The target is an AraC family transcriptional regulator from Bradyrhizobium, possibly just one domain of it.

Target sequence: MESFQQIAAEFDLSVSHFSRAFRISTGLPPHRWLLRQRVEVAQQLMTVRELPLAEIAISAGFANQSHFTRVFTAVVGISPGVWRREKLGVSGGDA

Starting nanobody, numbered sequentially along the chain: QVQLVESGGGLVQAGGSLRLSCAASGFTISNSNSYWYRQAPGKEREWVAAITNNDGNPRYADSVKGRFTISRDNAKNTVYLQMNSLKPEDTAVYYCNVLDFGRGFSFKFYWGQGTQVTVSA

The predicted pose of the binder on its target:
Amino acid sequence: MESFQQIAAEFDLSVSHFSRAFRISTGLPPHRWLLRQRVEVAQQLMTVRELPLAEIAISAGFANQSHFTRVFTAVVGISPGVWRREKLGVSGGDA
Amino acid sequence: QVQLVESGGGLVQAGGSLRLSCAASGFTISNSNSYWYRQAPGKEREWVAAITNNDGNPRYADSVKGRFTISRDNAKNTVYLQMNSLKPEDTAVYYCNVLDFGRGFSFKFYWGQGTQVTVSA
Repeated sequence: MESFQQIAAEFDLSVSHFSRAFRISTGLPPHRWLLRQRVEVAQQLMTVRELPLAEIAISAGFANQSHFTRVFTAVVGISPGVWRREKLGVSGGDA
Repeated sequence: QVQLVESGGGLVQAGGSLRLSCAASGFTISNSNSYWYRQAPGKEREWVAAITNNDGNPRYADSVKGRFTISRDNAKNTVYLQMNSLKPEDTAVYYCNVLDFGRGFSFKFYWGQGTQVTVSA
């Protein structure tokens, strides 16, 4: 997954200029956008029940499971474990 | 068309070795995360190993640490699972699974069809 420094360099812009243009274009600062992308990657990975949350955190580009849980909960509103349980329908059965 | 094809399974005696291959076509594994899972008869599928596109750091389930090695050959567009010191408990169908990051931050999972590994006592 590319960093914002790498992306800014592809457009021959300073990180500052790229960040301002990015915010205008997307409505989010680049750092926040990247965190949301990492959360989306994690959500995709969580569709595989048997993949442990500790591995999902690393696979999605978080430093560790604690960091992943904190960011995911802030972005999504519930913990990764609760989210995966609800998404996979462990309590539900047929839907 | 995207395809993952596992190969290298077979029958082996306990203590033996096998190397599984997962050959990808239709996308480049260098920009992907790759995973191995296995499913023994009558059991739920379990995660075995992972290798990420960023740093290539391999990670393993506790049950296989020290015995199995995941690796990636970008030139051959192939992910491997080297399995040493095999035990009857390793008997399962082994599945390759790849998260392709693609371009533009889109993400897609692909699954292989599986390859049988049978470890006799």

Every structure and effect described here comes from a computer prediction rather than a measurement.

Q: The binder's Phe101, in CDR3, rests against target Met1 and Val41. Does Phe101Arg sacrifice predicted binding strength?

A: No, predicted strength improves, and this variant becomes the running best. The arginine only grazes target Val41 and Ser59, while binder Thr52 now meets that serine. The ring is evidently dispensable, though these small contact changes do not clearly explain the gain.

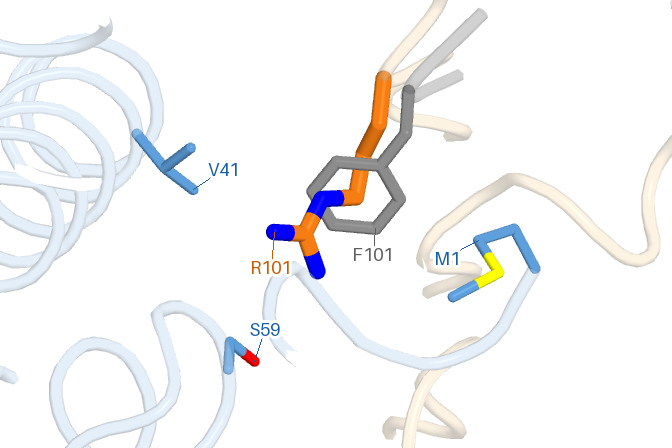
Phe101Arg near target Met1, Val41 and Ser59, with the old side chain gray, the new one orange and target residues blue. These views use one predicted model apiece and draw its polar contacts as dashes; only those that persist from model to model count as bonds in the text.

Q: Is there any predicted benefit from Asn33Arg, Arg59Ser, Phe105Glu and Phe109Leu together? In CDR1, Asn33 hydrogen-bonds to the backbone of target Ser59. In CDR2, Arg59 forms a salt bridge with target Glu55 and touches Ile58. In CDR3, Phe105 lies against target Trp33, Gln37 and Glu40, and Phe109 against Gln44, Leu45 and Val48.

A: None. The set is a large predicted liability, leaving no reliable placement for the binder. Losing the salt bridge and two rings could each contribute, as could putting a negative charge near target Glu40.

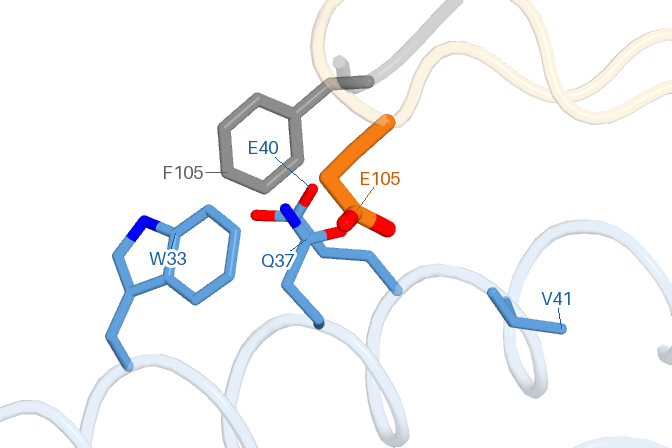
Phe105Glu, overlaid on the earlier pose, with target Trp33, Gln37, Glu40 and Val41.

Q: Is a variant with Ser34Ala, Asn53Pro, Ser106Arg and Phe109Trp predicted to bind more tightly than the running best? The first three sites, in CDR1, CDR2 and CDR3 respectively, have no lasting target contact. Phe109 covers target Gln44, Leu45 and Val48.

A: Yes, it is predicted to bind more tightly, and all four mutations carry forward. Trp109 keeps those contacts and adds a hydrogen bond to the target's Gln44 backbone, while the other three stay clear. Binder Leu99 also reaches target Gln44, and Arg101 reaches Met1. Tryptophan offers a broader ring and an NH donor, making it a plausible contributor, but it is not tested alone.

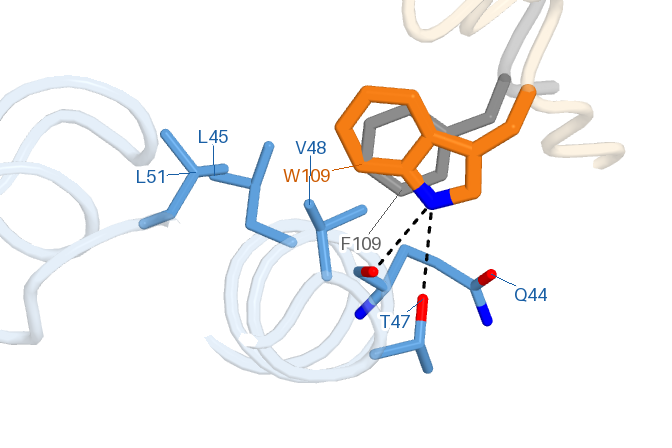
Phe109Trp with target Gln44, Leu45, Thr47, Val48 and Leu51.

Q: Do Thr52Asp and Trp109Phe sacrifice predicted strength? Thr52, in CDR2, touches target Ser59, and Trp109 combines its packing with the bond to the target's Gln44 backbone.

A: Yes, a great deal of predicted strength is sacrificed. Phe109 still covers target Gln44, Leu45 and Val48 but cannot donate the hydrogen bond, and Asp52 only brushes target Ile58 and Ser59. This fits a role for the tryptophan's NH, although the aspartate may share the blame.

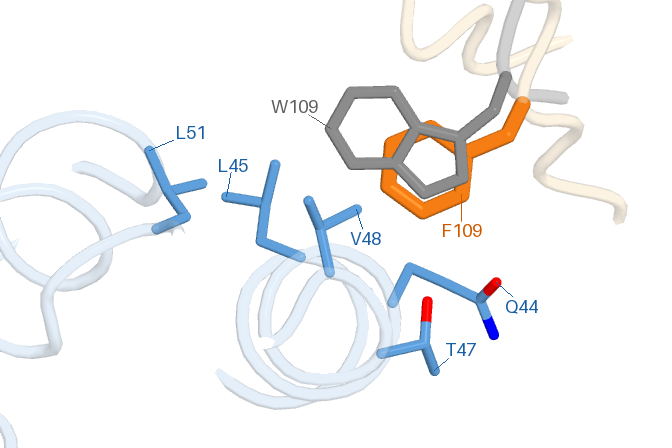
Trp109Phe with target Gln44, Leu45, Thr47, Val48 and Leu51.

Q: Any predicted benefit from Arg59Pro with Asn97Asp? Binder Arg59 pairs with target Glu55, leans on Ile58 and now hydrogen-bonds to Ser59. Asn97, at the base of CDR3, just reaches target Val48.

A: None. Predicted binding falls steeply, and no dependable complex emerges. Proline cannot replace arginine's charge or hydrogen bonds, and aspartate brings a charge close to a nonpolar valine. Either could be costly.

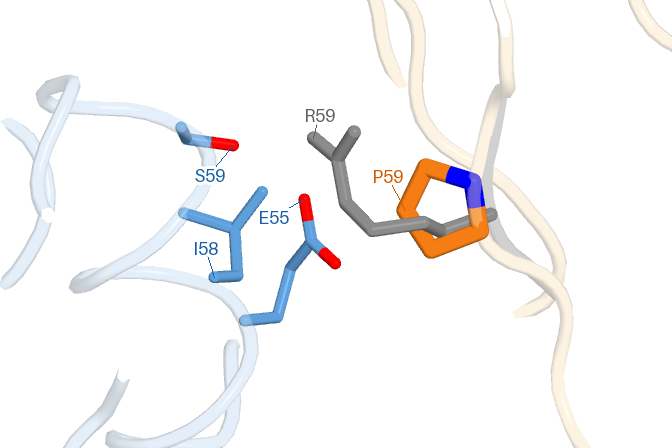
Arg59Pro, overlaid on the earlier pose, with target Glu55, Ile58 and Ser59.

Q: Is the Asn31Ser, Arg59Phe variant expected to bind more tightly than the running best? Asn31, in CDR1, makes no regular target contact, whereas Arg59 engages target Glu55, Ile58 and Ser59.

A: No; predicted binding is far weaker, and the binder's position becomes uncertain. The arginine's loss is the likelier cause, since a phenyl ring could pack against isoleucine but offers nothing to a carboxylate or a hydroxyl.

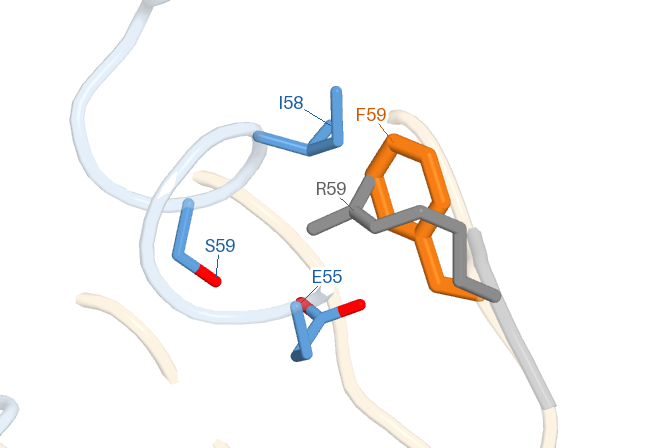
Arg59Phe, overlaid on the earlier pose, with target Glu55, Ile58 and Ser59.

Q: Do Thr52Tyr, Arg59Asn, Arg101Pro and Phe107Tyr cost predicted strength? Thr52 touches target Ser59, Arg59 holds the salt bridge to target Glu55, and Arg101 touches target Met1. Phe107, in CDR3, sits on target Val41 and Gln44.

A: Yes, predicted strength drops. Tyr52 and Asn59 both hydrogen-bond to target Glu55, and Tyr52 also lies against target Ile58 and Ser59. Pro101 loses contact, and Tyr107 keeps only target Val41. The neutral bonds may partly replace the salt bridge, which could explain why this loss is milder than in the earlier variants lacking Arg59.

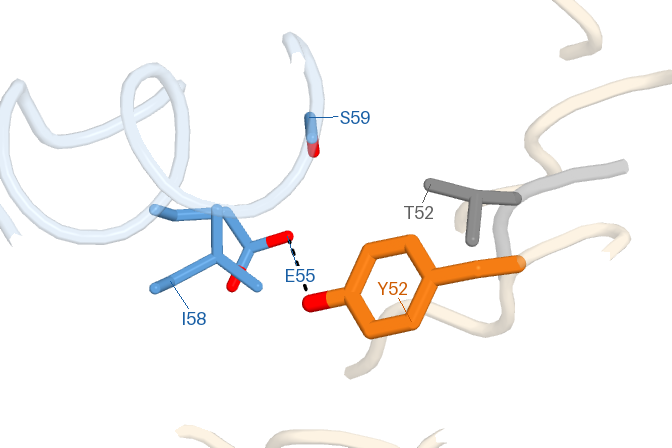
Thr52Tyr with target Glu55, Ile58 and Ser59.

Q: Is any benefit predicted from Asn33Ala, Arg103Asn, Phe105Arg and Phe107Trp? Asn33 bonds to the backbone of target Ser59. In CDR3, Arg103 skims target Glu2, Phe105 meets target Trp33, and Phe107 covers target Val41 and Gln44.

A: None. They are a heavy predicted liability, with no convincing docked arrangement. Alanine has no polar side chain, and tryptophan may be too bulky for the phenylalanine's spot, but these effects cannot be separated from the other two mutations.

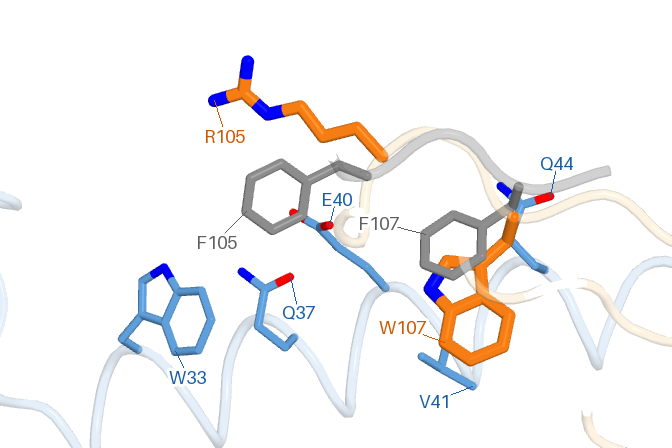
Phe107Trp and Phe105Arg, overlaid on the earlier pose, with target Trp33, Gln37, Glu40, Val41 and Gln44.

Q: Is a variant with Asp55Gly in CDR2 and Asp100Glu in CDR3 predicted to bind more tightly than the running best? Neither aspartate has a steady contact with the target.

A: Yes, tighter binding is predicted, and both mutations are kept. Neither new residue engages the target. Binder Asn33 settles against target Ser59, while binder Ala50, Thr52 and Arg101 lose their contacts with target Glu55, Ser59 and Met1, respectively. The contacts do not explain the gain; a change in loop shape is one possibility.

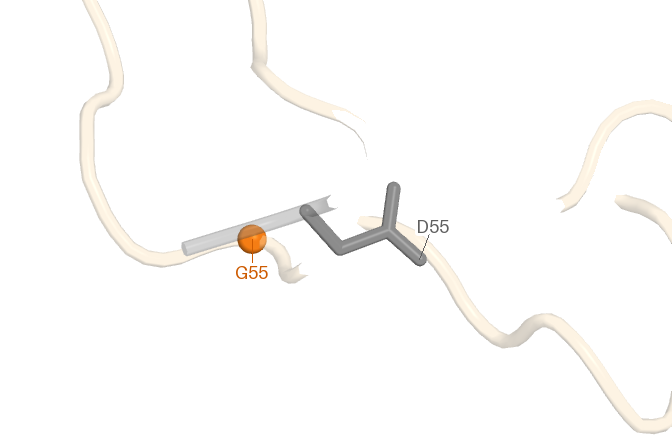
Asp55Gly, with no target residue near enough to draw.

Q: Do Thr52Asp and Gly56Asp, both in CDR2, sacrifice predicted strength? In the running best, neither site makes a lasting target contact.

A: No, predicted strength improves, and the pair joins the running best. Both aspartates stay off the target. Binder Tyr35 and Ala50 gain packing against target Glu55, while binder Arg59 loses its packing there, keeps the salt bridge and regains a hydrogen bond to target Ser59. The effect is probably indirect. Thr52Asp's earlier poor showing may therefore reflect its partner, Trp109Phe, or its different surroundings at that stage.

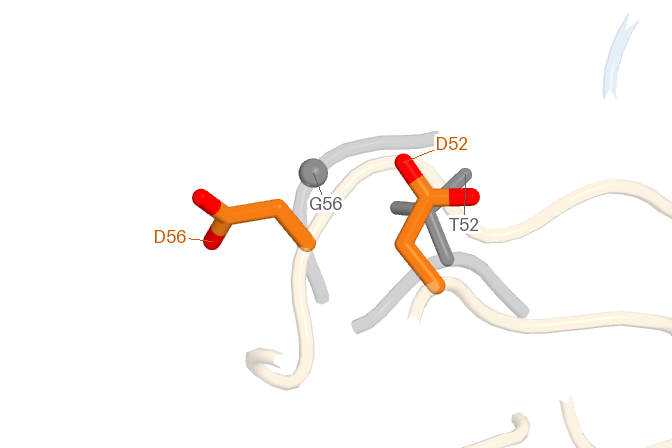
Thr52Asp and Gly56Asp, with no target residue near enough to draw.

Q: Any predicted benefit from Tyr35Phe, Arg59Leu, Asn97Gly and Phe107Asn? Tyr35, in CDR1, nestles against target Leu45, Leu51 and Glu55 and hydrogen-bonds to Ser59. Arg59 pairs with target Glu55, Asn97 grazes target Val48, and Phe107 spans target Glu40, Val41 and Gln44.

A: None. The predicted loss is large, and the binder finds no trustworthy pose. The set removes a hydroxyl, a positive charge, an amide and a ring at once, so several causes are plausible.

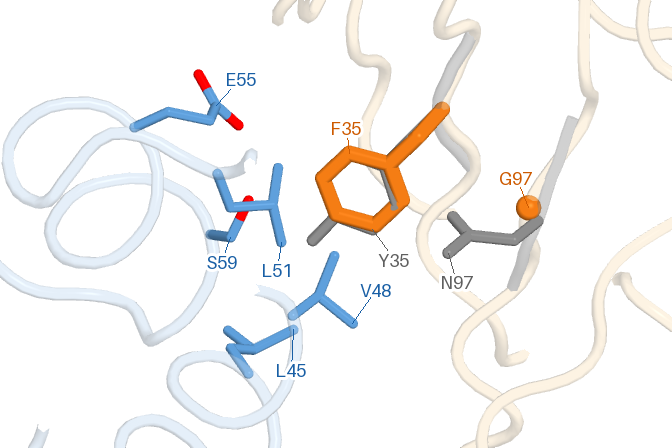
Tyr35Phe and Asn97Gly, overlaid on the earlier pose, with target Leu45, Val48, Leu51, Glu55 and Ser59.

Q: Is the Arg103Gly, Trp109Glu variant predicted to bind more tightly than the running best? Arg103 is now away from the target. Trp109 lies on target Leu45, Val48 and Leu51, and hydrogen-bonds to Thr47 and the Gln44 backbone.

A: No; predicted binding is much weaker. Gly103 makes no contact. Glu109 keeps target Val48 and forms a salt bridge with target Arg49, to which binder Tyr37 and Asn97 also hydrogen-bond. However, binder Tyr35 slips off target Leu45 and Glu55, and Asn33 loses its packing on target Ser59. New polar links apparently cannot make up for uncovering the nonpolar patch.

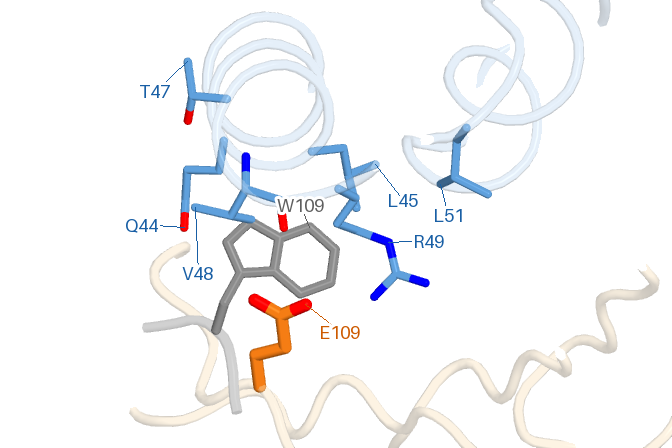
Trp109Glu with target Gln44, Leu45, Thr47, Val48, Arg49 and Leu51.

Q: Do Tyr35Lys and Asn97Tyr sacrifice predicted strength? Tyr35 links target Leu45 and Leu51 with Glu55 and Ser59, while Asn97 lightly touches target Val48.

A: Yes, the predicted sacrifice is large, and no well-defined complex remains. Lysine might pair with target Glu55, but it would put a charge beside two leucines. A tyrosine at binder position 97 may also crowd its neighbours.

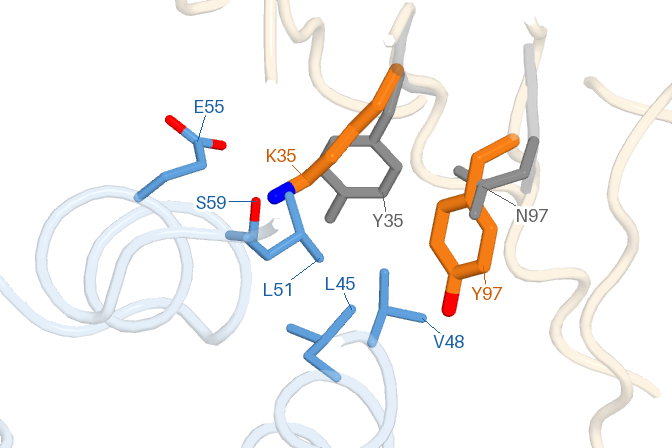
Tyr35Lys and Asn97Tyr, overlaid on the earlier pose, with target Leu45, Val48, Leu51, Glu55 and Ser59.

Q: Is there any predicted benefit from Asn97Gly alone? This asparagine's only target contact is a faint one with Val48.

A: None. It is a major predicted liability. Gly97 touches nothing on the target, and other binder residues lose contacts: Tyr35 with target Glu55, Phe107 with target Gln44, and Trp109 with target Leu51. Asn97 probably helps position these rings, which suggests that a residue can matter greatly while hardly meeting the target.

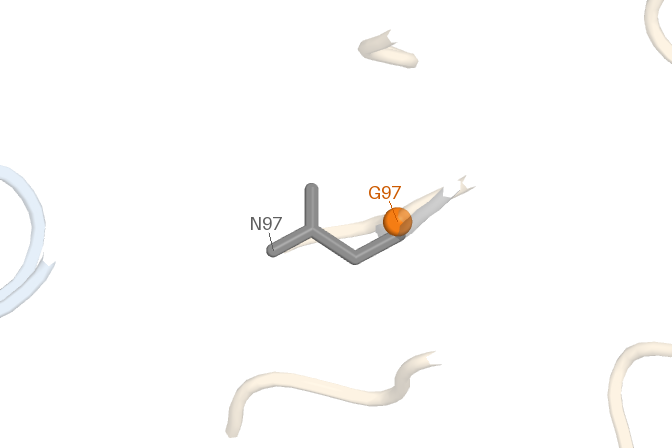
Asn97Gly, with the old binder overlaid on the new pose and no target residue near enough to draw.

Q: Is the Tyr35Ala, Arg101Lys variant expected to bind more tightly than the running best? Tyr35 contacts target Leu45, Leu51, Glu55 and Ser59, and Arg101 skims target Gln37 and Val41.

A: No; predicted binding is far weaker, and the binder cannot be placed with confidence. Lysine preserves the charge at a marginal site, so the likelier cause is alanine leaving a gap where the tyrosine's ring and hydroxyl sit.

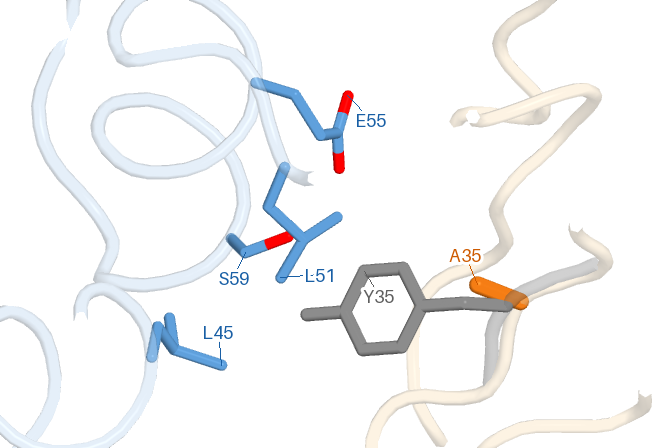
Tyr35Ala, overlaid on the earlier pose, with target Leu45, Leu51, Glu55 and Ser59.

Q: Do Asn33Gln, Asn97Trp, Leu99Asn and Phe107Leu cost predicted strength? Asn33 bonds to target Ser59 and Asn97 brushes target Val48. Leu99, in CDR3, rests on target Gln44 and Leu45, and Phe107 on target Glu40, Val41 and Gln44.

A: Yes, predicted strength falls sharply, and the binder docks differently. Gln33 meets target Ile58, Trp97 lies on target Leu45 and Ser59, and Asn99 bonds to that serine's backbone. Leu107 only skirts target Arg38, Ala60 and Gly61. Added bulk at 97 and reduced nonpolar surface at 99 and 107 may spoil the original fit.

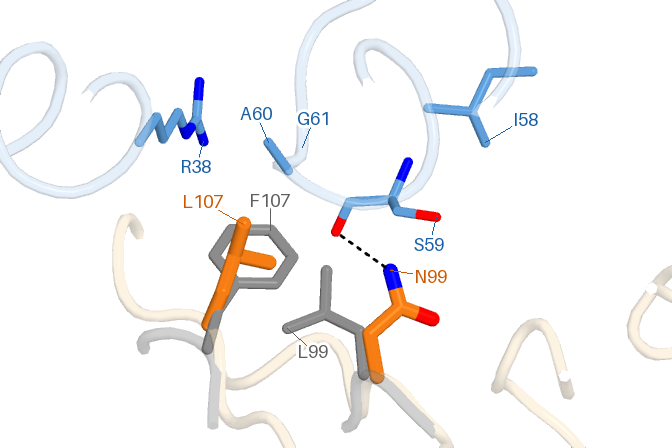
Phe107Leu and Leu99Asn, with the old binder overlaid on the new pose, near target Arg38, Ile58, Ser59, Ala60 and Gly61.

Q: Any predicted benefit from Asn33His and Phe107Val? Asn33 touches target Ser59 and bonds to its backbone, and Phe107 stretches over target Glu40, Val41 and Gln44.

A: None. The pair is a large predicted liability. His33 reproduces the asparagine's contacts, but Val107 retains only target Gln44, and binder Tyr35 loses target Leu45. The valine is the stronger suspect, since it seems too short to cover this stretch of helix.

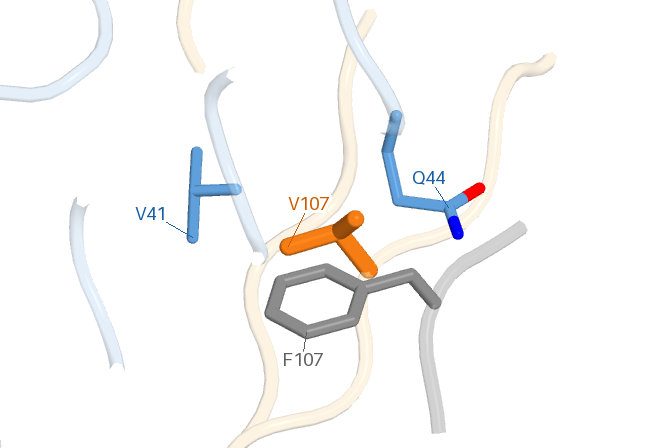
Phe107Val, with the old binder overlaid on the new pose, near target Val41 and Gln44.

Q: Is a variant with Asn33Ser, Tyr35Ile, Ala50Gly and Phe107Trp predicted to bind more tightly than the running best? Asn33 and Tyr35 both bond to target Ser59, and Tyr35 also covers target Leu45 and Leu51. Ala50, in CDR2, abuts target Glu55, and Phe107 lies along target Glu40, Val41 and Gln44.

A: No; predicted binding is much weaker, without a credible pose. Three side chains shrink around target Glu55 and Ser59 while another grows, probably disturbing the fit in both places.

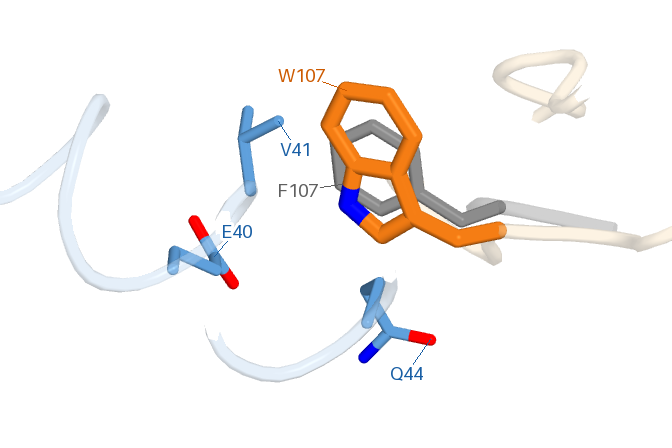
Phe107Trp, overlaid on the earlier pose, with target Glu40, Val41 and Gln44.

Q: Do Tyr35Phe and Ala50Val sacrifice predicted strength? Tyr35 packs against target Leu45, Leu51 and Glu55 and hydrogen-bonds to Ser59, while Ala50 sits against target Glu55.

A: Yes, the predicted loss is large, and the binder's placement becomes unreliable. Phenylalanine keeps the ring but lacks the hydroxyl that bonds to target Ser59, and valine may crowd target Glu55. Either or both could be responsible.

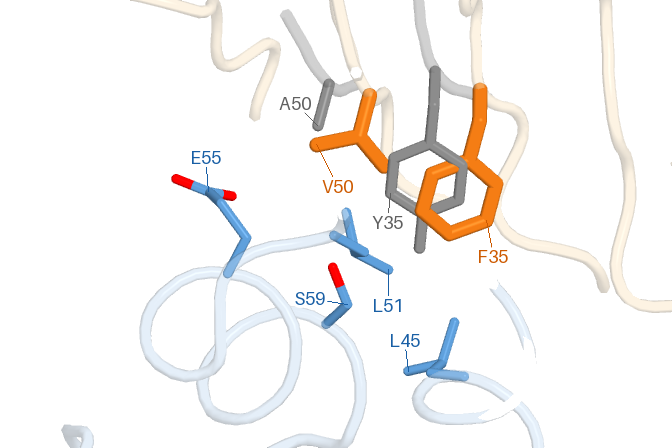
Tyr35Phe and Ala50Val with target Leu45, Leu51, Glu55 and Ser59.

The overall best design carries Ser34Ala, Thr52Asp, Asn53Pro, Asp55Gly, Gly56Asp, Asp100Glu, Phe101Arg, Ser106Arg and Phe109Trp. It is predicted to bind far better than the starting nanobody, with a confidently modelled interface.

Final sequence: QVQLVESGGGLVQAGGSLRLSCAASGFTISNSNAYWYRQAPGKEREWVAAIDPNGDNPRYADSVKGRFTISRDNAKNTVYLQMNSLKPEDTAVYYCNVLERGRGFRFKWYWGQGTQVTVSA

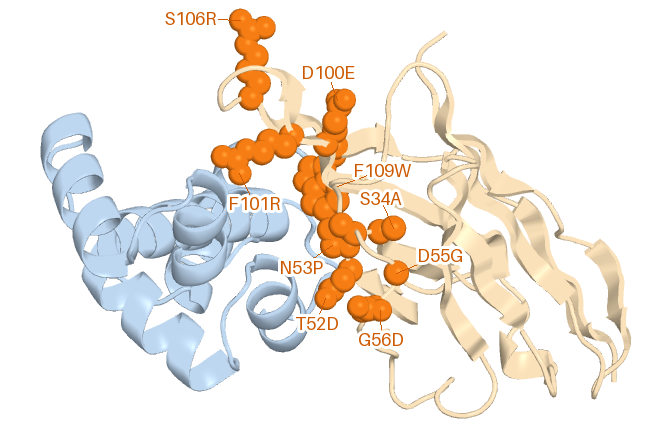
The final complex, with the target pale blue, the binder pale orange and side chains that differ from the start as orange spheres.

Against this target, the predictions favor covering the nonpolar surface of Val41, Leu45, Val48 and Leu51 with well-fitted side chains. These are the binder's Phe107, Leu99 and Trp109, whose large ring also supplies hydrogen bonding near target Gln44 and Thr47. Binder Tyr35 joins this patch to target Ser59, using both its ring and its hydroxyl.

Around target Glu55 and Ser59, the predictions favor a long, positive arginine at binder position 59, a hydrogen-bonding asparagine at 33 and a small alanine at 50. Binder Asn97 appears to support the interface indirectly. The binder's framework residues Tyr37, Arg45, Trp47 and Trp111 cover target Val48 and the stretch from Glu50 to Pro52, with Arg45 forming a salt bridge to Glu50, but no variant tests them.

The predictions disfavor glycine at binder position 97 and, with less certainty because those mutations come in groups, replacing Tyr35, Arg59 or Phe107, or trading Trp109 for a smaller or charged residue. The favored variants keep these anchors, enlarge the ring at 109 and otherwise alter loop residues at or beyond the edge of the interface.